# Fitting an antibody to a helical face of a sigma-70 domain

How does a binder grip a surface where charged and amide side chains mingle with aromatic and aliphatic ones? It must cover the nonpolar groups while offering hydrogen bonds to the polar groups it takes out of water. Here that surface belongs to an RNA polymerase sigma-70 region 2 domain-containing protein from Haliscomenobacteraceae, and the binder is an antibody Fv.

Target: MKTSNTSVEKLYHSYGTKLYSIALEIAPNQAAAEKILIGTFVKIHRQQSTLLNTHSPPIYITLIKLILQTAHEQLYTSQLKYNFTLKQFANTPLLNKLICEQISLENYCTENQLTRADAAKKIREELMSIRNSKHQTATPLPKF

Starting design: VH: QVQLQESGPGLVKPSETLSLTCTVSGFTSIFSFFHWVRQAPGKGLEWLGVISYSGKTYYNTPFTSRLTISVDTSKNQFSLKLSSVTAADTAVYYCARNEEKGIDHWGQGTLVTVSS VL: EIVLTQSPDFQSVTPKEKVTITCRASQSVDTNLHWYQQKPDQSPKLLIKHASTLESGIPSRFSGSGSGTDFTLTINSLEAEDAATYYCQQDYSKLQTFGQGTKLEIK

In silico complex, binder last:
Amino acid sequence: MKTSNTSVEKLYHSYGTKLYSIALEIAPNQAAAEKILIGTFVKIHRQQSTLLNTHSPPIYITLIKLILQTAHEQLYTSQLKYNFTLKQFANTPLLNKLICEQISLENYCTENQLTRADAAKKIREELMSIRNSKHQTATPLPKF
Amino acid sequence: QVQLQESGPGLVKPSETLSLTCTVSGFTSIFSFFHWVRQAPGKGLEWLGVISYSGKTYYNTPFTSRLTISVDTSKNQFSLKLSSVTAADTAVYYCARNEEKGIDHWGQGTLVTVSS
Amino acid sequence: EIVLTQSPDFQSVTPKEKVTITCRASQSVDTNLHWYQQKPDQSPKLLIKHASTLESGIPSRFSGSGSGTDFTLTINSLEAEDAATYYCQQDYSKLQTFGQGTKLEIK
Repeated sequence: MKTSNTSVEKLYHSYGTKLYSIALEIAPNQAAAEKILIGTFVKIHRQQSTLLNTHSPPIYITLIKLILQTAHEQLYTSQLKYNFTLKQFANTPLLNKLICEQISLENYCTENQLTRADAAKKIREELMSIRNSKHQTATPLPKF
Repeated sequence: QVQLQESGPGLVKPSETLSLTCTVSGFTSIFSFFHWVRQAPGKGLEWLGVISYSGKTYYNTPFTSRLTISVDTSKNQFSLKLSSVTAADTAVYYCARNEEKGIDHWGQGTLVTVSS
Repeated sequence: EIVLTQSPDFQSVTPKEKVTITCRASQSVDTNLHWYQQKPDQSPKLLIKHASTLESGIPSRFSGSGSGTDFTLTINSLEAEDAATYYCQQDYSKLQTFGQGTKLEIK
């Protein structure tokens, strides 16, 4: 039993297919998507104690940020534009702006003439919508 | 809205380590890349390397053995260490940032002189 | 290493004239070629990204064109304030490089 990797293995089994579907949506080909997925789990391994002990935001949202960051880093030297408009955010425009477009909550509130309290309410509503949806690939997880 | 400021000693002795810090103010995202670029007096721009928000680095080939770039996102800082300096390392050192391709934010630069 | 070669190295230009600066890459960089202006004693400033996209706040007299290996920066109706050194830069590869620069002076 690999005790140092047990938490990473659990996260891979729990979230791997969902994260892989995001990588396939972003990447120009399956090989690039697999590299993004691997790089993401390297980051997850480095941060696993923090990820498992943090309750806000939900762990899945944090994992999405990590795979987007990994994709951005790996595709940095590429001519290819990659898609930051993810299917799972189709009905959650505030989360899309905060997560995919990296707009600060402060700037979002200023641009939309919202208080922080109004934005927090919208965030909670959108998080509930994400929890109720299912987005994942039928493509099998790569073996490592 | 994003501003970058270099800081560190302006004079370094030969064979010692040049150490600079860049402080970033304003908004940065997890997609940021942070660069060091230098310019010797009367010369052109020379790209030294880059570090991502998560700490991934790429160095220009001549510097791979001497250069270390690091980031501390809790302090909004990134740094440069260049070991074993010579007079050829005398330059204005710029820190810079991008999120999309093309380096859109630059510090004002700091002159570092390598002299006995 | 991708070498960027600019032409000319130096040019003295009459105000209101059209200026053309070229940048040639030793291998294709697609459209990952960017142009910077550096005035004396100032930091570089991004002018053009992705070969042809004008950066926000840059005057419309600046334009860029090209793809692959041959790129052009054009200044229509040069102004006195455009006296500067201009650099091309590629970030197609992990090893990013700058051209040697083109210095423009006003007659």

All structures are predicted, and every effect comes from comparing computed interfaces rather than from measurement. The prefixes H: and L: mark the binder's heavy and light chains, and unprefixed residues are the target's. Numbering is sequential along each chain.

Initially, H:Phe31 lies against Leu68, Gln69, His72, Phe84 and Gln102, with H:Ile30 beside it. CDR-H2 serines hydrogen-bond to Glu73, CDR-H3 meets His72 and Tyr76, and the light chain only brushes the target. Each trial modifies the working design, meaning the best so far.

## The heavy-chain loops and their light-chain neighbors

Trial 1 combines H:Phe27 to Tyr, H:Ser52 to Gly, H:Tyr53 to Glu and L:Asn32 to Arg. Against the working design, it is predicted to be far worse. H:Phe27 originally rests on Gln102 and Ser104, and H:Ser52 hydrogen-bonds to Glu73. Glycine's lack of a hydroxyl may matter, but the variant cannot be placed reliably, so its contacts are unknown.

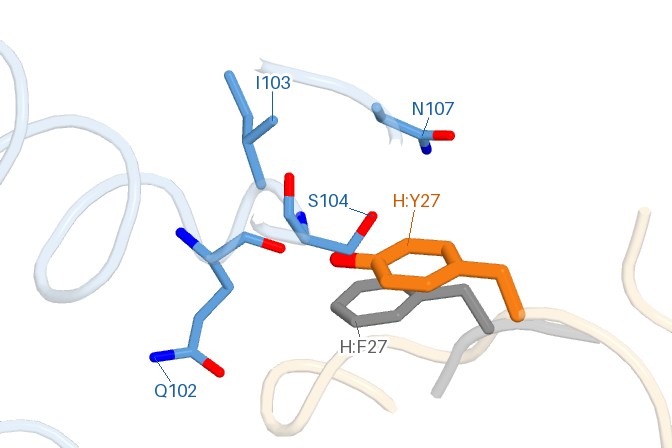
H:Phe27 to Tyr, overlaid on the earlier pose, with the old side chain gray, the new one orange, and target residues including Gln102 and Ser104 blue. Here and below, any dashes link polar atoms that lie close in one sampled model; some don't hold up in repeat predictions, and the text doesn't count them.

Trial 2 makes H:Tyr53 to Trp, H:Lys56 to Asp, L:Asp30 to Tyr and L:Tyr92 to Phe; predicted affinity falls sharply. No dependable pose emerges, and the faint original contacts explain little. Aspartate might repel Glu73, which the lysine grazes.

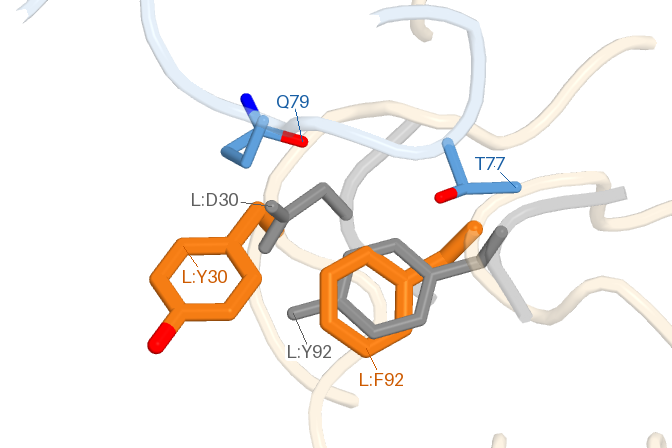
L:Tyr92 to Phe and L:Asp30 to Tyr, with Thr77 and Gln79.

In trial 3, H:Phe31 to Trp, H:Ser54 to Asn, H:Tyr58 to Ala and H:Asn98 to Ser are predicted to hinder binding severely. The new arrangement is uncertain. Tryptophan may fit the phenylalanine's site poorly, and the shorter serine may miss the hydrogen bond that H:Asn98 makes to Tyr76.

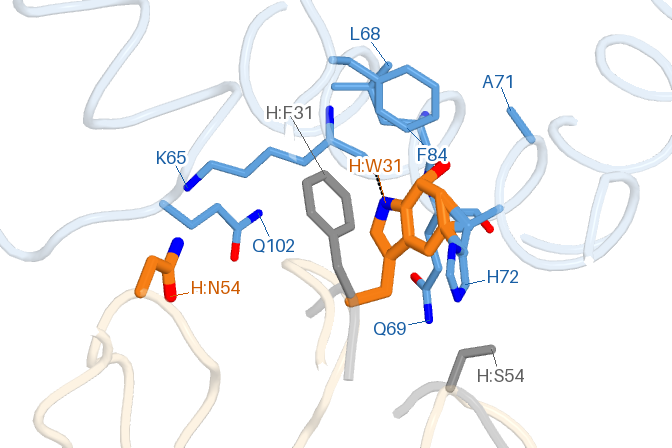
H:Phe31 to Trp and H:Ser54 to Asn, with Leu68, Gln69, His72 and Phe84.

Trial 4, with H:Ser54 to Tyr, L:Asp91 to Gln, L:Tyr92 to Gln and L:Ser93 to Gln, is computed to be much worse. The small H:Ser54 bonds to both Lys43 and Glu73. Tyrosine would probably hold its hydroxyl too far out, though no reliable pose confirms this.

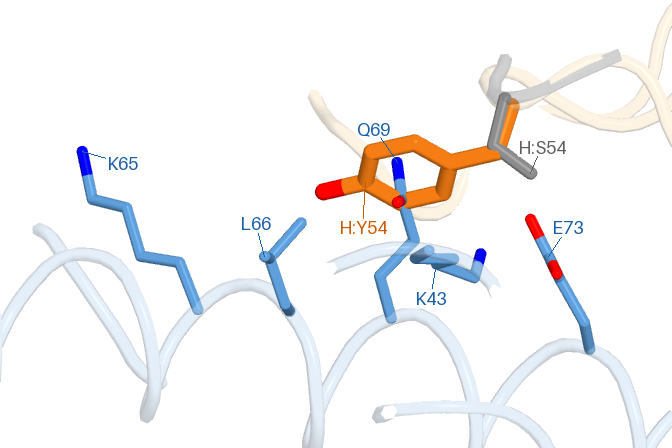
H:Ser54 to Tyr, overlaid on the earlier pose near Lys43 and Glu73.

Trial 5 introduces H:Ile30 to Ser, H:Tyr58 to His, H:Glu99 to His and L:Thr31 to Gln; modelled affinity drops steeply. The complex is poorly defined, but serine plausibly lacks the nonpolar surface that H:Ile30 lays against Lys65, Gln69 and Gln102. Even these polar residues have methylene groups to pack against.

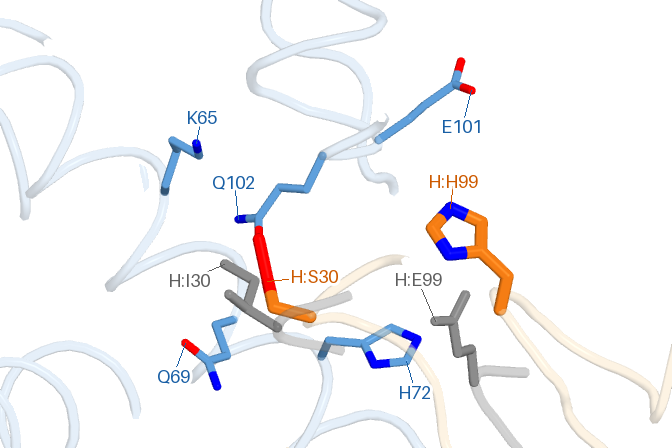
H:Ile30 to Ser and H:Glu99 to His, with Lys65, Gln69, His72 and Gln102.

In trial 6, H:Lys101 to Pro, L:Thr31 to Lys, L:Asn32 to Tyr and L:Lys94 to Ser are expected to weaken binding greatly. H:Lys101 lies along Tyr76 and hydrogen-bonds to its backbone. Proline cannot donate a hydrogen bond and may reshape CDR-H3, although the variant's placement is unresolved.

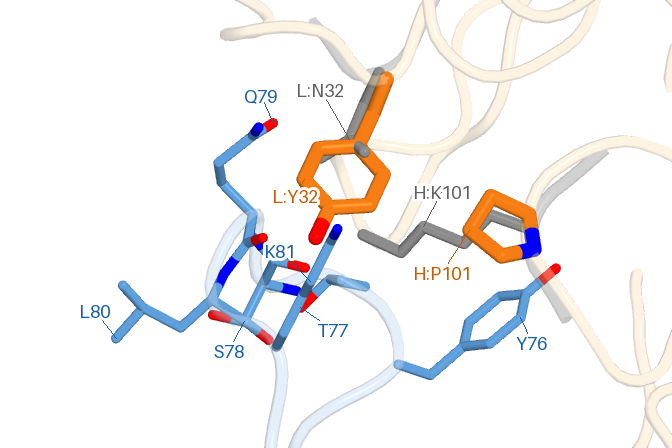
H:Lys101 to Pro and L:Asn32 to Tyr, overlaid near Tyr76 and Gln79.

## The helix face and its flanking loops

Trial 7 joins H:Ile30 to Leu, H:Phe31 to Val, H:Phe33 to Leu and L:Tyr92 to Gln. The prediction is far worse than for the working design, with no trustworthy pose. Both original rings touch His72, and H:Phe33 also covers Glu73 and Tyr76. The heavy-chain replacements stay hydrophobic, suggesting that size and shape matter too.

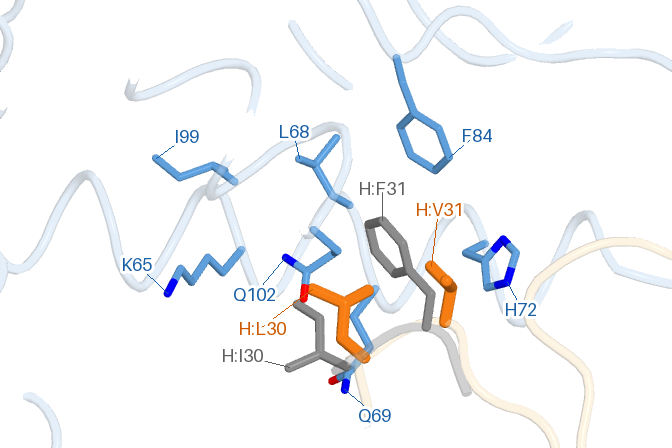
H:Phe31 to Val and H:Ile30 to Leu, overlaid near Leu68, His72 and Phe84.

Trial 8 carries H:Ile30 to His, H:Phe31 to Glu, H:Ser52 to Asp and H:Glu99 to Val; computed affinity decreases greatly. The new contacts are unknown. Keeping the old pose would put one carboxylate near Leu68 and Phe84 and another beside Glu73, both probably costly.

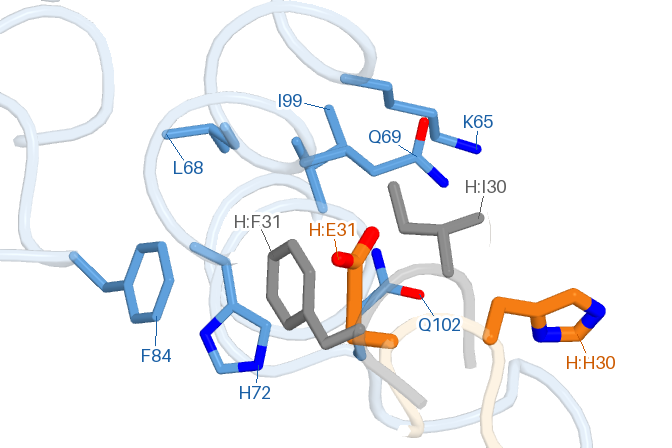
H:Phe31 to Glu and H:Ile30 to His, overlaid near Leu68, Gln69 and Phe84.

In trial 9, H:Ser29 to Ile, H:Lys101 to Gln, L:Asn32 to Tyr and L:Gln96 to Leu are predicted to hinder binding. The contacts of H:Ser29 with Gln102 and H:Lys101 with Tyr76 may suffer, but without a settled pose the cause stays open.

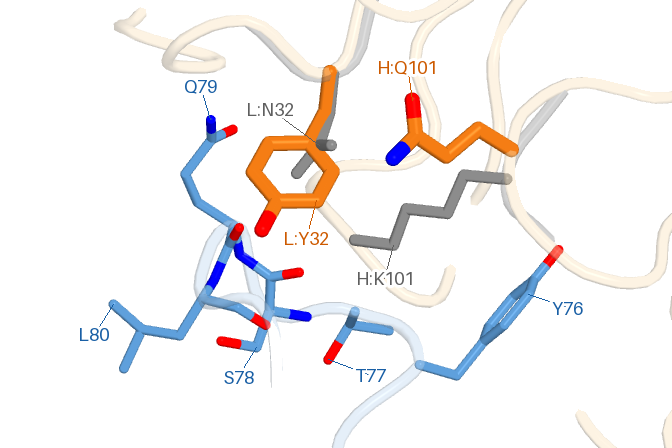
H:Lys101 to Gln and L:Asn32 to Tyr, overlaid near Tyr76 and Gln79.

Trial 10, with H:Phe27 to Leu, H:Phe33 to Tyr, L:Ser93 to Thr and L:Lys94 to Thr, fares much worse in the prediction. Its geometry is uncertain. Leucine may cover Gln102 and Ser104 less well, while an added hydroxyl may crowd the surface formed by His72, Glu73 and Tyr76.

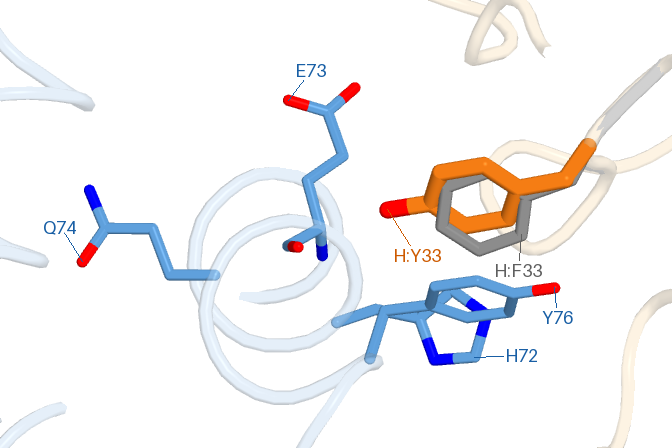
H:Phe33 to Tyr, overlaid near His72, Glu73 and Tyr76.

Trial 11 makes H:Ser29 to Ala, H:Ile30 to Trp, H:Ser54 to Ala and L:Ser93 to Gly; expected affinity is far lower, and no clear pose results. Tryptophan's bulk could disturb the backbone hydrogen bonds from H:Ile30 to Gln69 and Gln102. Alanine also lacks the hydroxyl that H:Ser54 offers Lys43 and Glu73.

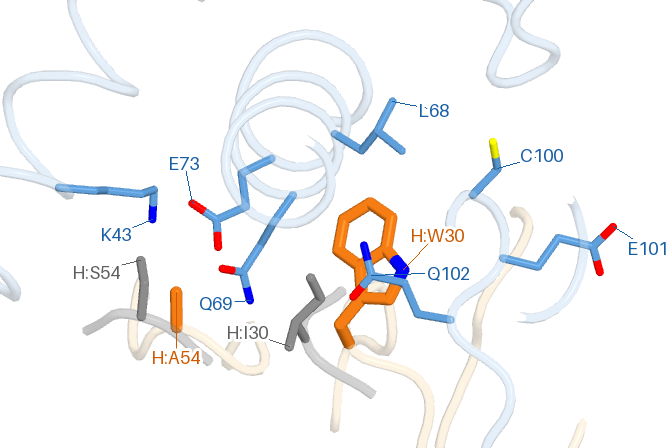
H:Ile30 to Trp and H:Ser54 to Ala, with Lys43, Gln69, Glu73 and Gln102.

In trial 12, H:Phe27 to Ser, H:Phe31 to Gln, H:Ser54 to His and H:Glu99 to His weaken modelled binding. Removing two rings from around Gln102 probably costs packing. The variant has no reliable placement, and the contacts do not explain why such drastic replacements lose less than milder ones.

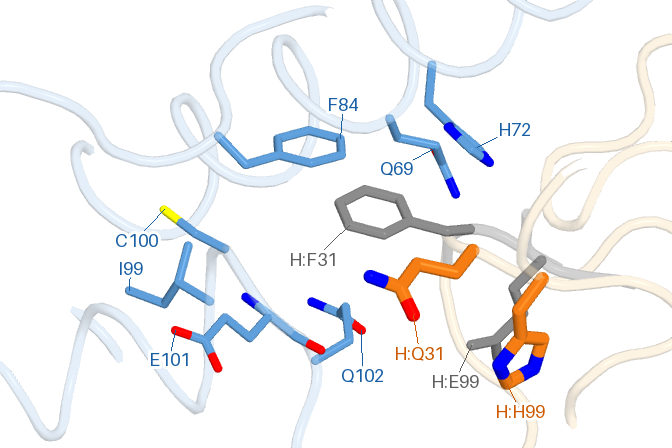
H:Phe31 to Gln and H:Glu99 to His, overlaid near His72, Phe84 and Gln102.

## Around Glu73, Tyr76 and Gln79

Trial 13 combines H:Ile30 to Met, H:Glu99 to Asp, H:Lys101 to Trp and L:Asp30 to Gly. It is computed to be far worse than the working design. With the pose undetermined, we can only suspect that flexible methionine fits Lys65 and Gln69 less snugly, or that tryptophan crowds Tyr76.

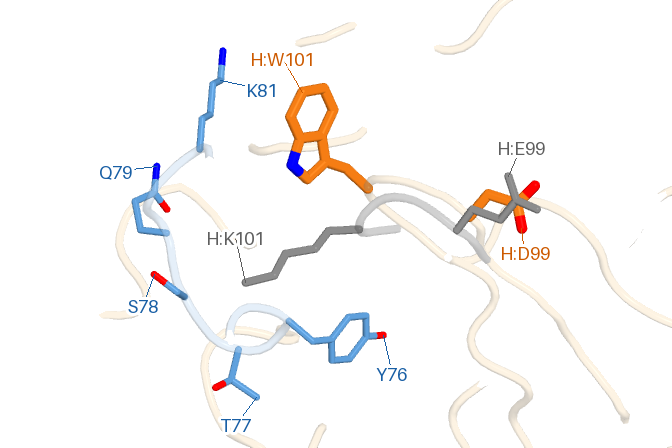
H:Lys101 to Trp and H:Glu99 to Asp, overlaid near Tyr76, Ser78 and Gln79.

Trial 14 introduces H:Lys56 to Arg, L:Asp30 to Gly, L:Asp91 to Arg and L:Tyr92 to Phe; predicted affinity falls steeply, so the starting sequence remains the working design. All four original residues only skim the target, and the variant has no convincing pose. Placing a long cation near Tyr76 is one possible cause.

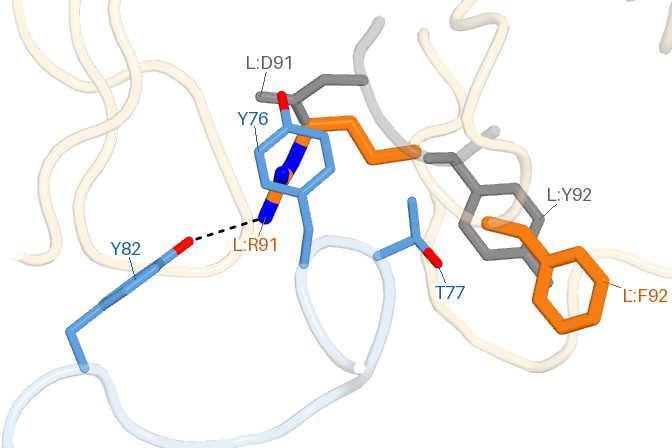
L:Tyr92 to Phe and L:Asp91 to Arg, with Tyr76, Thr77 and Tyr82.

In trial 15, H:Ser29 to Asn, H:Glu99 to Ile, L:Asn32 to Tyr and L:Lys94 to Ser are predicted to help binding greatly, and all four enter the working design. L:Tyr32 now lies against Gln79, which asparagine only grazed, while L:Ser94 gives up a faint contact with Thr77. H:Asn29 still meets Gln102, and H:Ile99 keeps the backbone hydrogen bond to His72.

A broad ring against a glutamine is an appealing explanation. Yet the same tyrosine appears in trials 6 and 9, which both lose and both also replace H:Lys101. Any benefit seems to depend on its neighbors, and the gain belongs to the set.

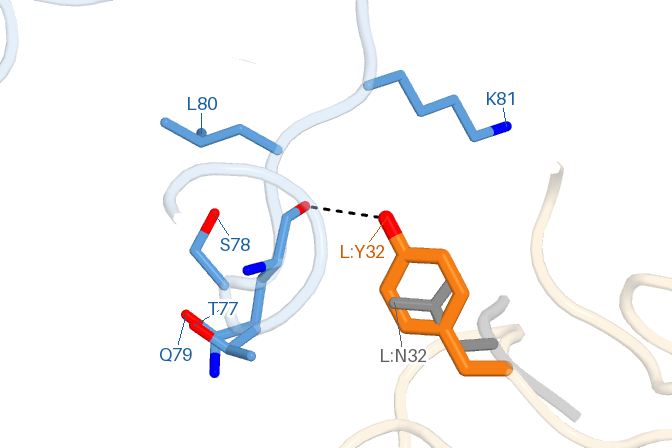
L:Asn32 to Tyr, with Ser78, Gln79 and Leu80.

Trial 16 makes H:Phe34 to Trp, H:Lys56 to Thr, L:Thr31 to Lys and L:Gln96 to Leu. Against the new working design it is predicted to be better, and all four are kept. H:Thr56 hydrogen-bonds to Glu73, joining H:Ser52 and H:Ser54, while the other three new residues make no lasting target contact. H:Ser54 trades its hydrogen bond to Lys43 for packing, and H:Lys101 loses one to the Ser78 backbone. A short hydroxyl side chain may suit the carboxylate better than a mobile lysine does, but this replacement is not tested alone.

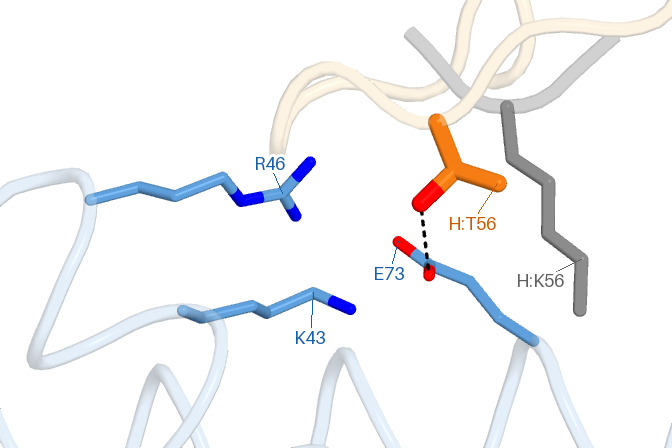
H:Lys56 to Thr, with Lys43, Arg46 and Glu73.

Trial 17 carries H:Phe27 to Arg, H:Phe31 to Arg, H:Lys101 to Thr and L:Tyr92 to Lys; computed affinity decreases sharply, and the variant is set aside. In the working design, H:Phe27 covers Gln102, Ile103 and Ser104, and L:Tyr92 meets Gln79 through packing and a backbone hydrogen bond. No firm pose emerges, but exchanging three rings for cations probably sacrifices packing and brings charge against Leu68 and Phe84.

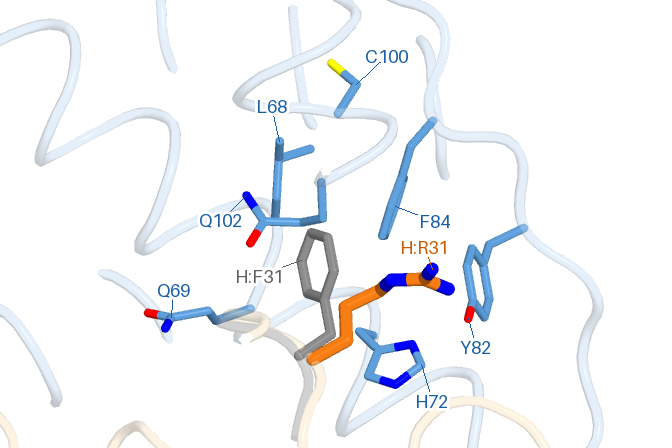
H:Phe31 to Arg, overlaid near Leu68, His72 and Phe84.

## The whole interface

The best design comes from trial 16 and includes the replacements of trial 15. It is predicted to bind far better than the start, with moderate confidence in the modelled interface.

Final design: VH: QVQLQESGPGLVKPSETLSLTCTVSGFTNIFSFWHWVRQAPGKGLEWLGVISYSGTTYYNTPFTSRLTISVDTSKNQFSLKLSSVTAADTAVYYCARNIEKGIDHWGQGTLVTVSS VL: EIVLTQSPDFQSVTPKEKVTITCRASQSVDKYLHWYQQKPDQSPKLLIKHASTLESGIPSRFSGSGSGTDFTLTINSLEAEDAATYYCQQDYSSLLTFGQGTKLEIK

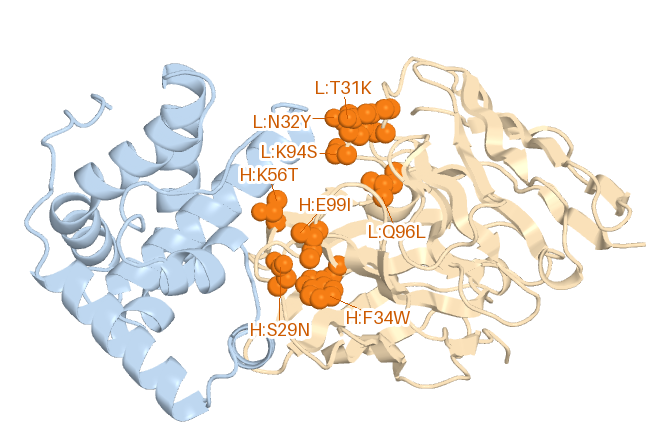
The final complex, with the target pale blue, the binder pale orange, and side chains that differ from the start as orange spheres.

The predictions favor a hydrophobic CDR-H1: phenylalanines at H:27, H:31 and H:33 and isoleucine at H:30, spanning the helix from Lys65 to Tyr76 and the loop around Gln102. At Glu73 they favor small hydroxyl donors, namely H:Ser52, H:Ser54 and H:Thr56. Tyr76 takes hydrogen bonds from H:Asn98 and L:Asp91 and packing from H:Lys101, while Gln79 takes the rings of L:Tyr32 and L:Tyr92. His72 bonds to the backbone at H:99, so that contact needs no acidic side chain.

The predictions disfavor sets that shrink, enlarge or charge those hydrophobic CDR-H1 residues, put bulk or negative charge beside Glu73, or replace H:Lys101. Because every replacement is tested in company, these preferences for individual positions remain inferences.